Scientist: The target is the plasmid mobilization protein from Ruminococcus, and the binder is a nanobody.
Target sequence: MRADYDLKNKKTSITMTDEDYSIIERKARLKGMKISPYMVDCAVHNDDKLTPEIKAKIQTIINEACSIVSQYDRAAAEYIHEEGKKIWSW
Starting nanobody, our first parent: QVQLVESGGGLVQAGGSLRLSCAASGFTSNPQVNHWYRQAPGKEREWVAAIDNLGGDTHYADSVKGRFTISRDNAKNTVYLQMNSLKPEDTAVYYCNVLIYLGRGEFEEYWGQGTQVTVSS

Predicted structure:
């Protein structure tokens, strides 16, 4: 018998498309998790995501760094910009 | 003195289109990111779209993806928001915003006065 602090005592049913199931299952597998605990983990931690306003501030810093670097090495500046804009996927 | 002036708002039927403009003046140059925000009556201001002025990459709120397109004409210092397939939920005052990084952790942020968009059902 599980200890009370480990007990999963709330249940709900969720209906989704086959496509959504496949995406969620793949992401869960990449993290080494089963699908249900993966979905719970994502929902519980969703508030930790960066807001668009914060992403915009980070992007302005990256763009200023790229402007400076481009005076010395344009290829490096382009690399920094391409990697930096990935923050919008966070 | 820096100014941002929005225009192009108005009354439109659902399913229609509008193009908003944000003309910038007084900047010495080096705009880094431009935004559109909107605020409906009784609601908090909501981010809508951004354009990264280095490379021209664009980003959108989920509620407007596929319907709105942000763009920039650097020669005119003007940012646009093309709004298609408009819905009554898009009714708001739309604001443009410029964010400039000054270095050393400091930012300047400028707002326009807003333009009203009203979408009737």
């Amino acid at each position: 018998m599980r200890a009370d602090y480990d007990l999963k005592n709330k249940k709900t049913s969720i209906t989704m498309t086959d496509e959504d199931y496949s995406i969620i299952e793949r992401k869960a597998r990449l993290k080494g998790m089963k699908i249900s605990p993966y979905m719970v983990d994502c929902a519980v931690h969703n508030d930790d995501k960066l807001t668009p306003e914060i992403k915009a501030k980070i992007q302005t810093i990256i763009n200023e760094a790229c402007s400076i670097v481009s005076q010395y090495d344009r290829a490096a500046a382009e690399y920094i910009h391409e990697e930096g804009k990935k923050i919008w996927s966070w | 003195q820096v100014q941002l002036v929005e225009s192009g708002g108005g009354l439109v039927q659902a399913g229609g289109s509008l193009r908003l403009s944000c003309a910038a003046s007084g900047f010495t140059s080096n705009p880094q990111v431009n935004h559109w925000y909107r605020q409906a009556p009784g609601k908090e201001r909501e981010w809508v779209a951004a354009i990264d002025n280095l490379g021209g990459d664009t980003h959108y709120a989920d509620s407007v993806k596929g319907r709105f397109t942000i763009s920039r004409d650097n020669a005119k210092n003007t940012v646009y928001l093309q709004m298609n397939s408009l819905k009554p939920e898009d009714t708001a005052v739309y604001y443009c915003n410029v964010l400039i990084y000054l270095g050393r952790g400091e930012f300047e942020e400028y707002w326009g006065q807003g333009t009203q968009v009203t979408v009737s059902s």
Every structure and every verdict on binding we discuss comes from computation; none of it has been measured.

Scientist: Say we engineer G55W into the binder's CDR2. Gain, loss, or no real change in binding?

Colleague: Gain, in the predictions. Counting straight along the chain, G55 sits in CDR2 and makes no steady contact with the target. W55 lies against the target's C66, E78 and H81. Q32 in CDR1 loses its contacts with the target's T60, N63 and E64, while the neighbouring P31 picks up T60 and E64. The likely reason is that a large aromatic side chain buries surface that glycine, with no side chain, leaves open. W55 stays, and this mutant is the new parent.

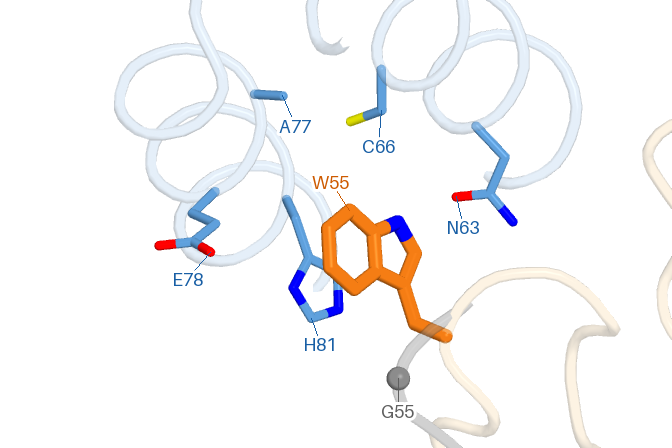
Close-up of G55W, with the old residue in gray, the new side chain in orange and the target's N63, C66, A77, E78 and H81 in blue. In every panel, a dashed line is a polar contact in that particular model; the text follows the consensus of the predictions, so the two can differ.

Scientist: Tell me whether P31A/L99F/G103I affects how the nanobody binds. That is one substitution in CDR1 and two in CDR3.

Colleague: It seems to: predicted binding weakens greatly. In the parent, P31 touches the target's T60 and E64, L99 rests on A56 and K57, and G103 only grazes E64. For the mutant, the model finds no docking it trusts, so there are no new contacts to compare. Three substitutions arrive together, and nothing here says which one does the harm. The parent is unchanged.

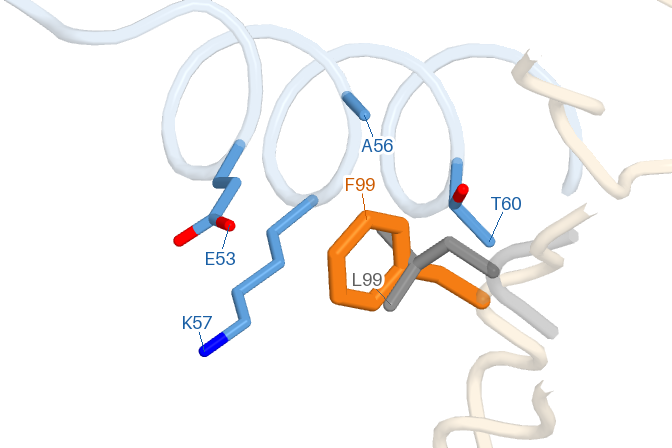
Close-up of L99F, with the target's E53, A56, K57 and T60.

Scientist: I'd value your view on a single CDR3 substitution, L99I. Does it make the nanobody stick better to the target?

Colleague: Yes, it is predicted to improve binding. L99 sits against the target's A56 and K57, whereas I99 leans on E53. H35, in CDR1, also gains contacts with P52, A56 and W88, and W55 gives up E78. Leucine and isoleucine are equally greasy and the same size, so the difference is presumably one of shape, though the contacts don't prove it. I99 is carried forward in the new parent.

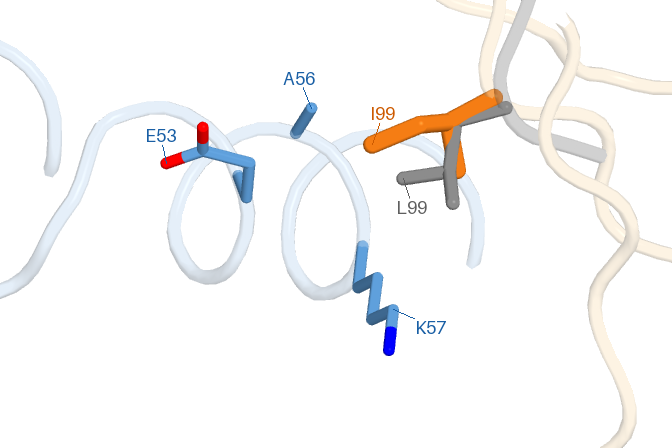
Close-up of L99I, with the target's E53, A56 and K57.

Scientist: Is W55Y/Y101W/F107Y a neutral change as far as binding goes? It swaps one aromatic for another at three places, one in CDR2 and two in CDR3.

Colleague: No, it's detrimental, and by a large predicted margin. The parent's W55 covers the target's C66 and H81, Y101 touches T60, I61 and E64, and F107 meets K57 and I61. With all three exchanged, the model no longer gives a docking to rely on. Aromatic character alone is evidently not enough for this combination, but the culprit can't be singled out. The parent stays.

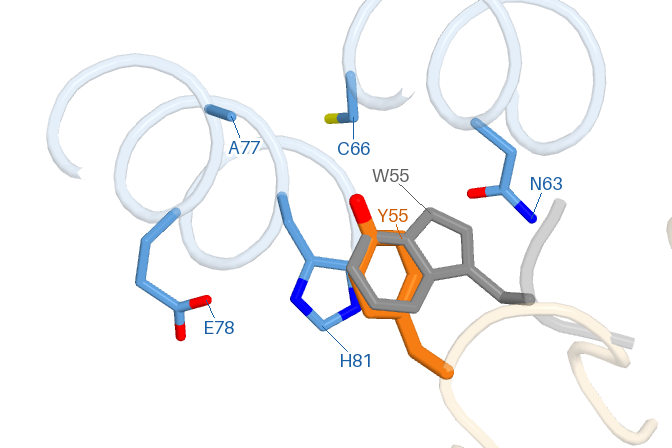
Close-up of W55Y, with the target's N63, C66, A77, E78 and H81.

Scientist: Identify the impact of P31N/H35L/L54P on binding strength. Two of these fall in CDR1 and the third in CDR2.

Colleague: Predicted binding strength increases. P31 only touches the target's T60 and E64; N31 keeps T60, hydrogen-bonds to its backbone and adds a hydrogen bond to E64. L35 contacts A56 alone, where H35 also reached P52 and W88. P54 loses L54's contact with N63. The polar N31 plausibly helps by making hydrogen bonds that proline's side chain cannot, but the three substitutions come as a set and can't be credited separately. All three enter the new parent.

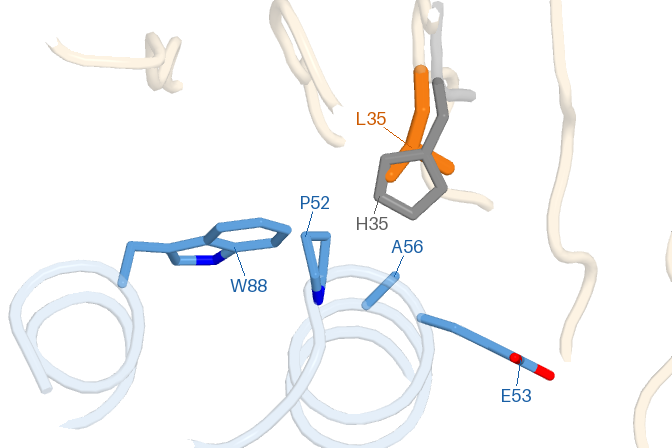
Close-up of H35L, with the target's P52, E53, A56 and W88.

Scientist: With V33L/A50I/Y101H, in CDR1, CDR2 and CDR3 respectively, is binding to the target tightened or loosened?

Colleague: Loosened, and badly, by the look of the predictions. Yet the changed residues largely hold their places. L33 keeps V33's contacts with the target's A56, Q59 and T60, I50 adds A56 to A50's contact with W88, and H101 keeps T60 and I61 while hydrogen-bonding to E64. The losses are next door: N31 lets go of T60 and L35 of A56. Perhaps the bulkier L33 and I50 crowd their neighbours, but that is a guess. The parent stays.

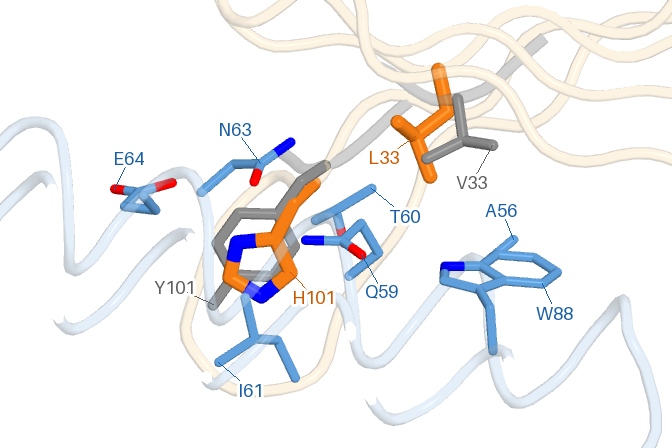
Close-up of V33L and Y101H, with the target's A56, Q59, T60, I61, N63, E64 and W88.

Scientist: Say we engineer N31K/W55E/F107W, one substitution in each CDR. Gain, loss, or no real change?

Colleague: Loss, according to the model. K31 forms a salt bridge with the target's E64 but gives up N31's hold on T60. E55 keeps only H81, where W55 also covers N63, C66 and E78. W107 retains K57 and I61 and adds a hydrogen bond to T60. The probable weak point is position 55, since glutamate lacks tryptophan's broad greasy surface, though the bundle doesn't isolate it. The parent is unchanged.

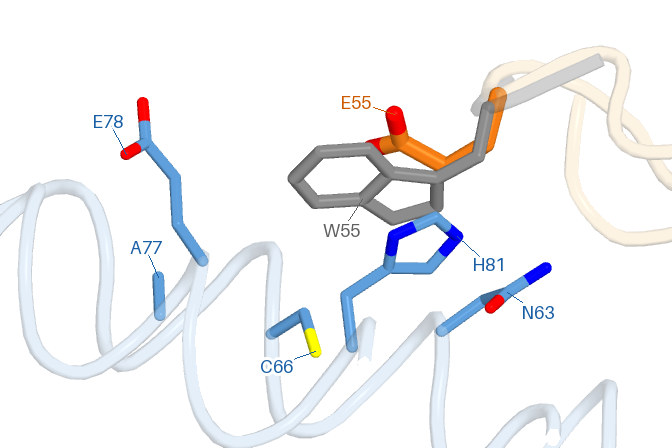
Close-up of W55E, with the target's N63, C66, A77, E78 and H81.

Scientist: Tell me whether L35V, on its own in CDR1, affects how the nanobody binds the target.

Colleague: It seems to: binding is predicted to weaken. L35 rests against the target's A56, and V35 hardly reaches it. Other residues shift to compensate, with V33 meeting W88, Y37 meeting P52 and I99 meeting A56, but the verdict is still worse. Valine is shorter than leucine, which probably explains the lost contact. As the only substitution, it carries the blame alone. L35 stays in the parent.

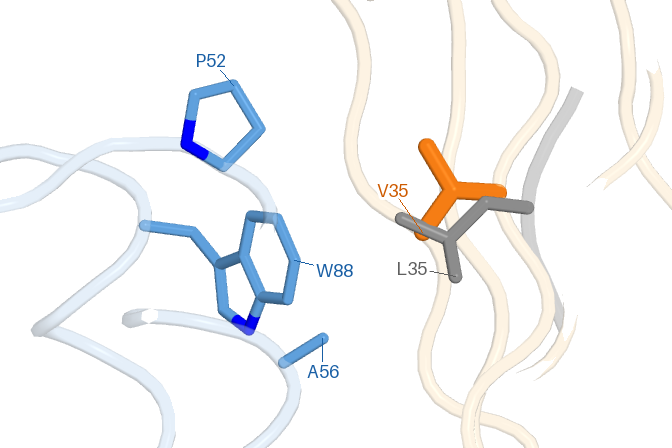
Close-up of L35V, with the target's P52, A56 and W88.

Scientist: Does D52N/Y101T/F107L make the nanobody stick better? The first is in CDR2, the other two in CDR3.

Colleague: No, it is predicted to make binding worse. N52 does just what D52 does, touching the target's Q59 and hydrogen-bonding to N63. T101 merely brushes E64, where Y101 also covers T60 and I61, and L107 keeps K57 but drops I61. N31 and N53 gain hydrogen bonds to N63, without rescuing the mutant. The likeliest cause is the aromatic surface lost in CDR3, though the two positions can't be separated. The parent stays.

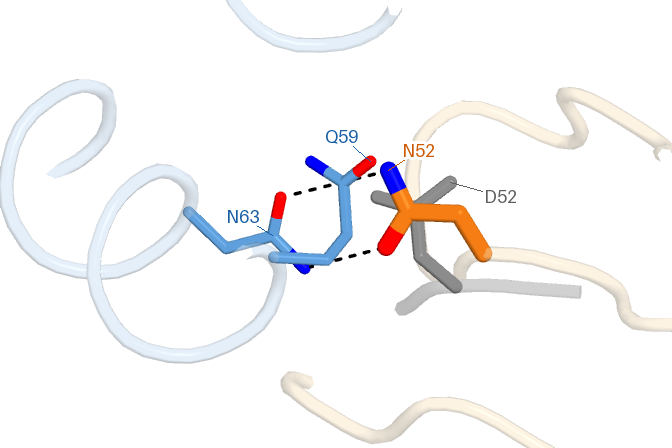
Close-up of D52N, with the target's Q59 and N63.

Scientist: Is V33D, a single substitution in CDR1, neutral as far as binding goes?

Colleague: No, it's detrimental, with a large predicted loss. V33 nestles against the target's A56, Q59 and T60. With D33, the model can't settle on a docking, so no replacement contacts can be read. A negative charge is probably poorly suited to a spot where a greasy side chain meets an alanine. The parent keeps V33.

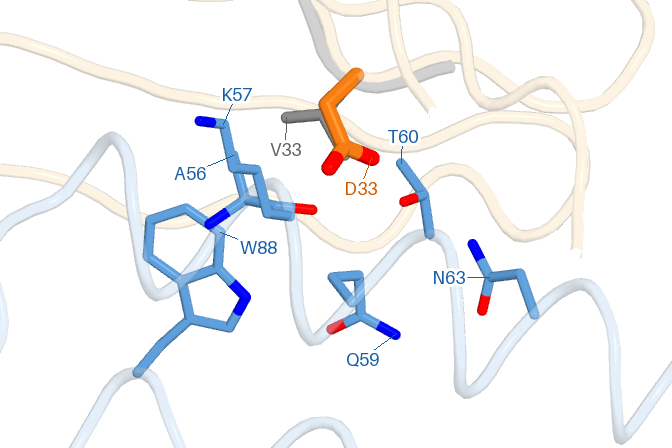
Close-up of V33D, laid onto the earlier design's pose, with the target's A56, K57, Q59, T60, N63 and W88.

Scientist: Identify the impact of D52N/N53L/W55F, three neighbouring substitutions in CDR2, on binding strength.

Colleague: Binding strength increases, in the model's estimate. N52 again repeats D52's contacts with the target's Q59 and N63. N53 grazes N63, while L53 has no steady contact. F55 keeps N63, C66 and H81 but releases W55's contact with E78. Around them, P54 gains N63, V33 gains W88, and N31 exchanges its hydrogen bond to E64 for one to N63. These contacts don't clearly explain the gain or show which substitution earns it. All three go into the new parent.

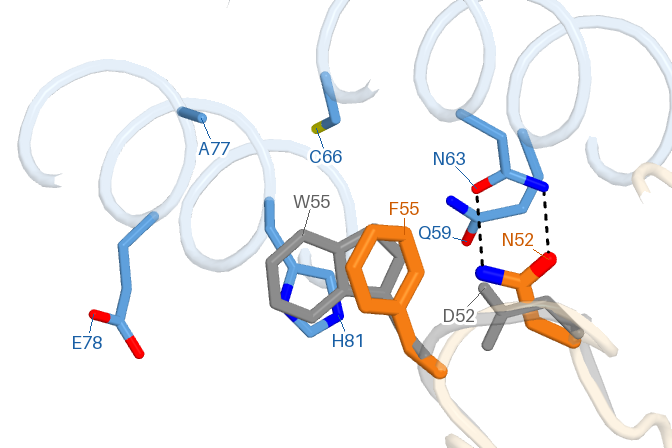
Close-up of W55F and D52N, with the target's Q59, N63, C66, A77, E78 and H81.

Scientist: With H59T in CDR2, is binding tightened or loosened?

Colleague: Seemingly neither; the prediction is about level with the parent. H59 rests on the target's W88, and T59 does too. The smaller threonine apparently provides enough contact there. The parent keeps H59.

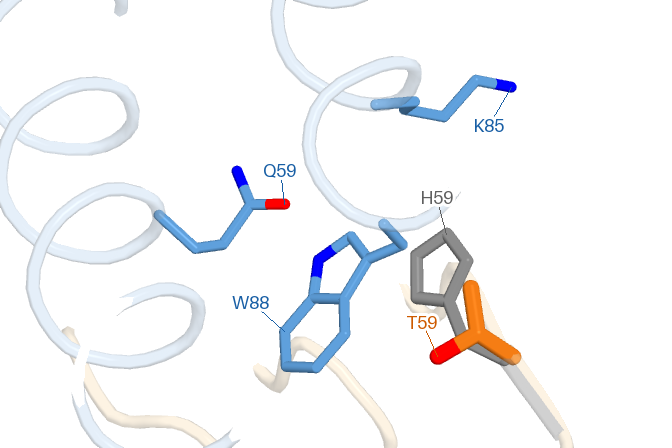
Close-up of H59T, with the target's Q59, K85 and W88.

Scientist: Say we engineer F107N into CDR3. Gain, loss, or no real change?

Colleague: No real change is predicted. F107 touches the target's K57 and I61. N107 keeps K57, loses I61 and gains a hydrogen bond to T60, while Y101 also lets go of I61. The new polar contact may offset the lost greasy ones. F107 remains in the parent.

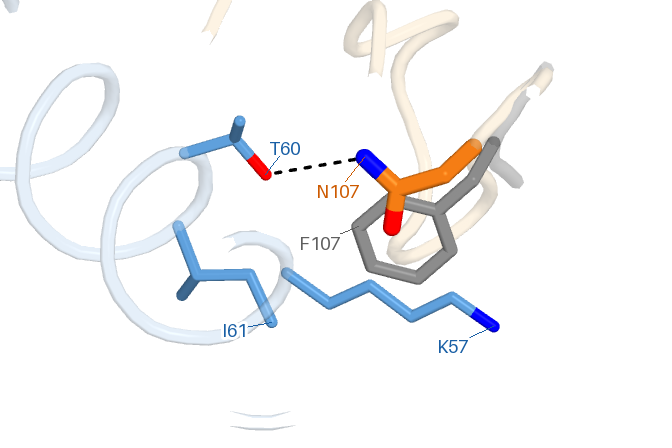
Close-up of F107N, with the target's K57, T60 and I61.

Scientist: Tell me whether N31D/L35V/N52T affects binding. The first two are in CDR1, the third in CDR2.

Colleague: It seems to: predicted binding weakens greatly. N31 hydrogen-bonds to the target's N63 and to the backbone of T60; D31 still touches T60 but loses both bonds and sits near E64, also negative. V35 drops L35's contact with A56 and only skims W88. T52 just grazes Q59 and N63, without N52's hydrogen bond. Repulsion between D31 and E64 probably contributes, but the shares can't be divided. The parent is unchanged.

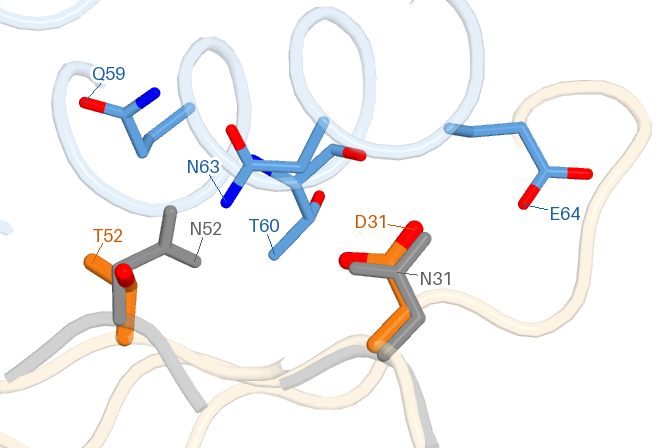
Close-up of N31D and N52T, with the old binder laid onto the new pose and the target's Q59, T60, N63 and E64.

Scientist: Does V33W/A50H/N52R, one substitution in CDR1 and two in CDR2, make the nanobody stick better?

Colleague: No, it is predicted to make binding much worse. V33 meets the target's A56, Q59 and W88, A50 touches W88, and N52 holds Q59 and N63. The mutant yields no dependable docking. All three new side chains are larger, so crowding is a fair suspicion, but no single one can be blamed. The parent stays.

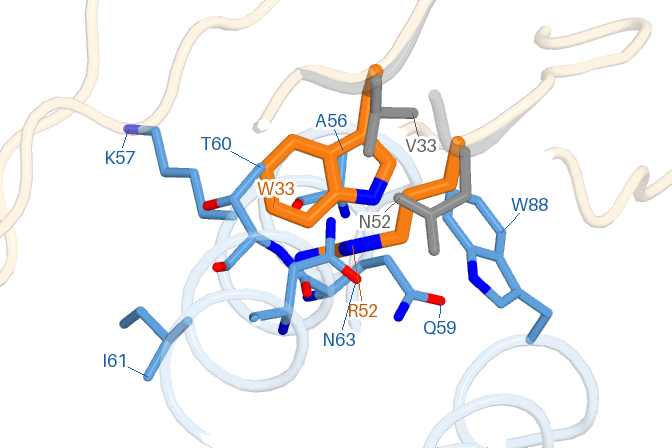
Close-up of V33W and N52R, laid onto the earlier design's pose, with the target's A56, K57, Q59, T60, I61, N63 and W88.

Scientist: Is H59M, in CDR2, a neutral change as far as binding goes?

Colleague: Yes, neutral, by prediction. M59 rests on the target's W88 just as H59 does, so the contact that matters here appears to survive. The parent keeps H59.

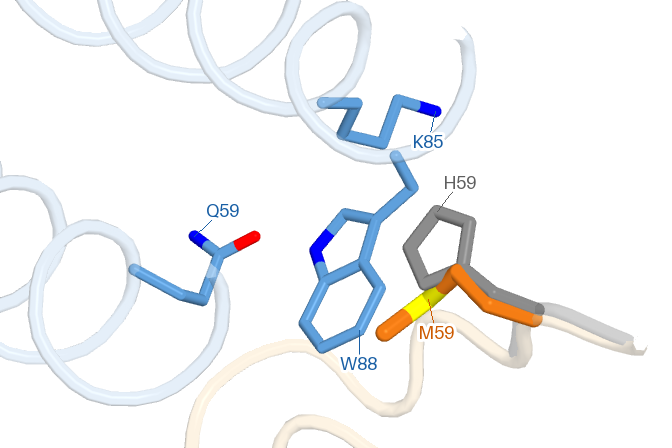
Close-up of H59M, with the target's Q59, K85 and W88.

Scientist: Which design stands as the overall best, then?

Colleague: The current parent, which carries P31N/H35L/D52N/N53L/L54P/G55F/L99I relative to the start and is predicted to bind far better.
Final sequence: QVQLVESGGGLVQAGGSLRLSCAASGFTSNNQVNLWYRQAPGKEREWVAAINLPFGDTHYADSVKGRFTISRDNAKNTVYLQMNSLKPEDTAVYYCNVIIYLGRGEFEEYWGQGTQVTVSS

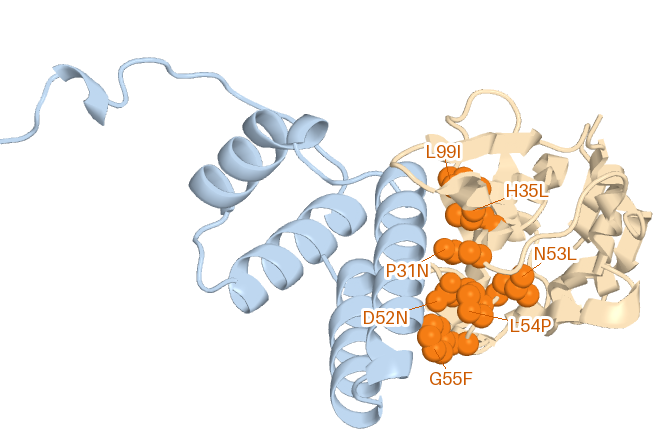
The whole final complex, with the target in pale blue, the binder in pale orange and the side chains that differ from the start as orange spheres.

Scientist: So what does this target want from a binder?

Colleague: The predictions favor a large aromatic at 55, over the target's N63, C66 and H81. W55 beats G55 on its own, and F55 arrives in a winning set; Y55 and E55 appear only in losing ones. Beside the target's A56, they favor compact greasy residues: V33, L35 and I99. V35 is too short, and D33 is very costly. A50, against W88, is best left small, since I50 and H50 both come in failing sets.

For the polar patch at T60 and N63, N31 and N52 suit best. D52 makes the same contacts as N52, while D31, K31, T52 and R52 all sit in losing combinations. Y101 is worth keeping, as every set that replaces it loses, though none tests it alone. D57, never varied, pairs with K85 in a salt bridge.

Positions 59 and 107 look forgiving: T59, M59 and N107 all hold level. Avoid adding acids near the target's E53 and E64; the binder's own E109 already lies close to E53, a possible weak spot that remains untested.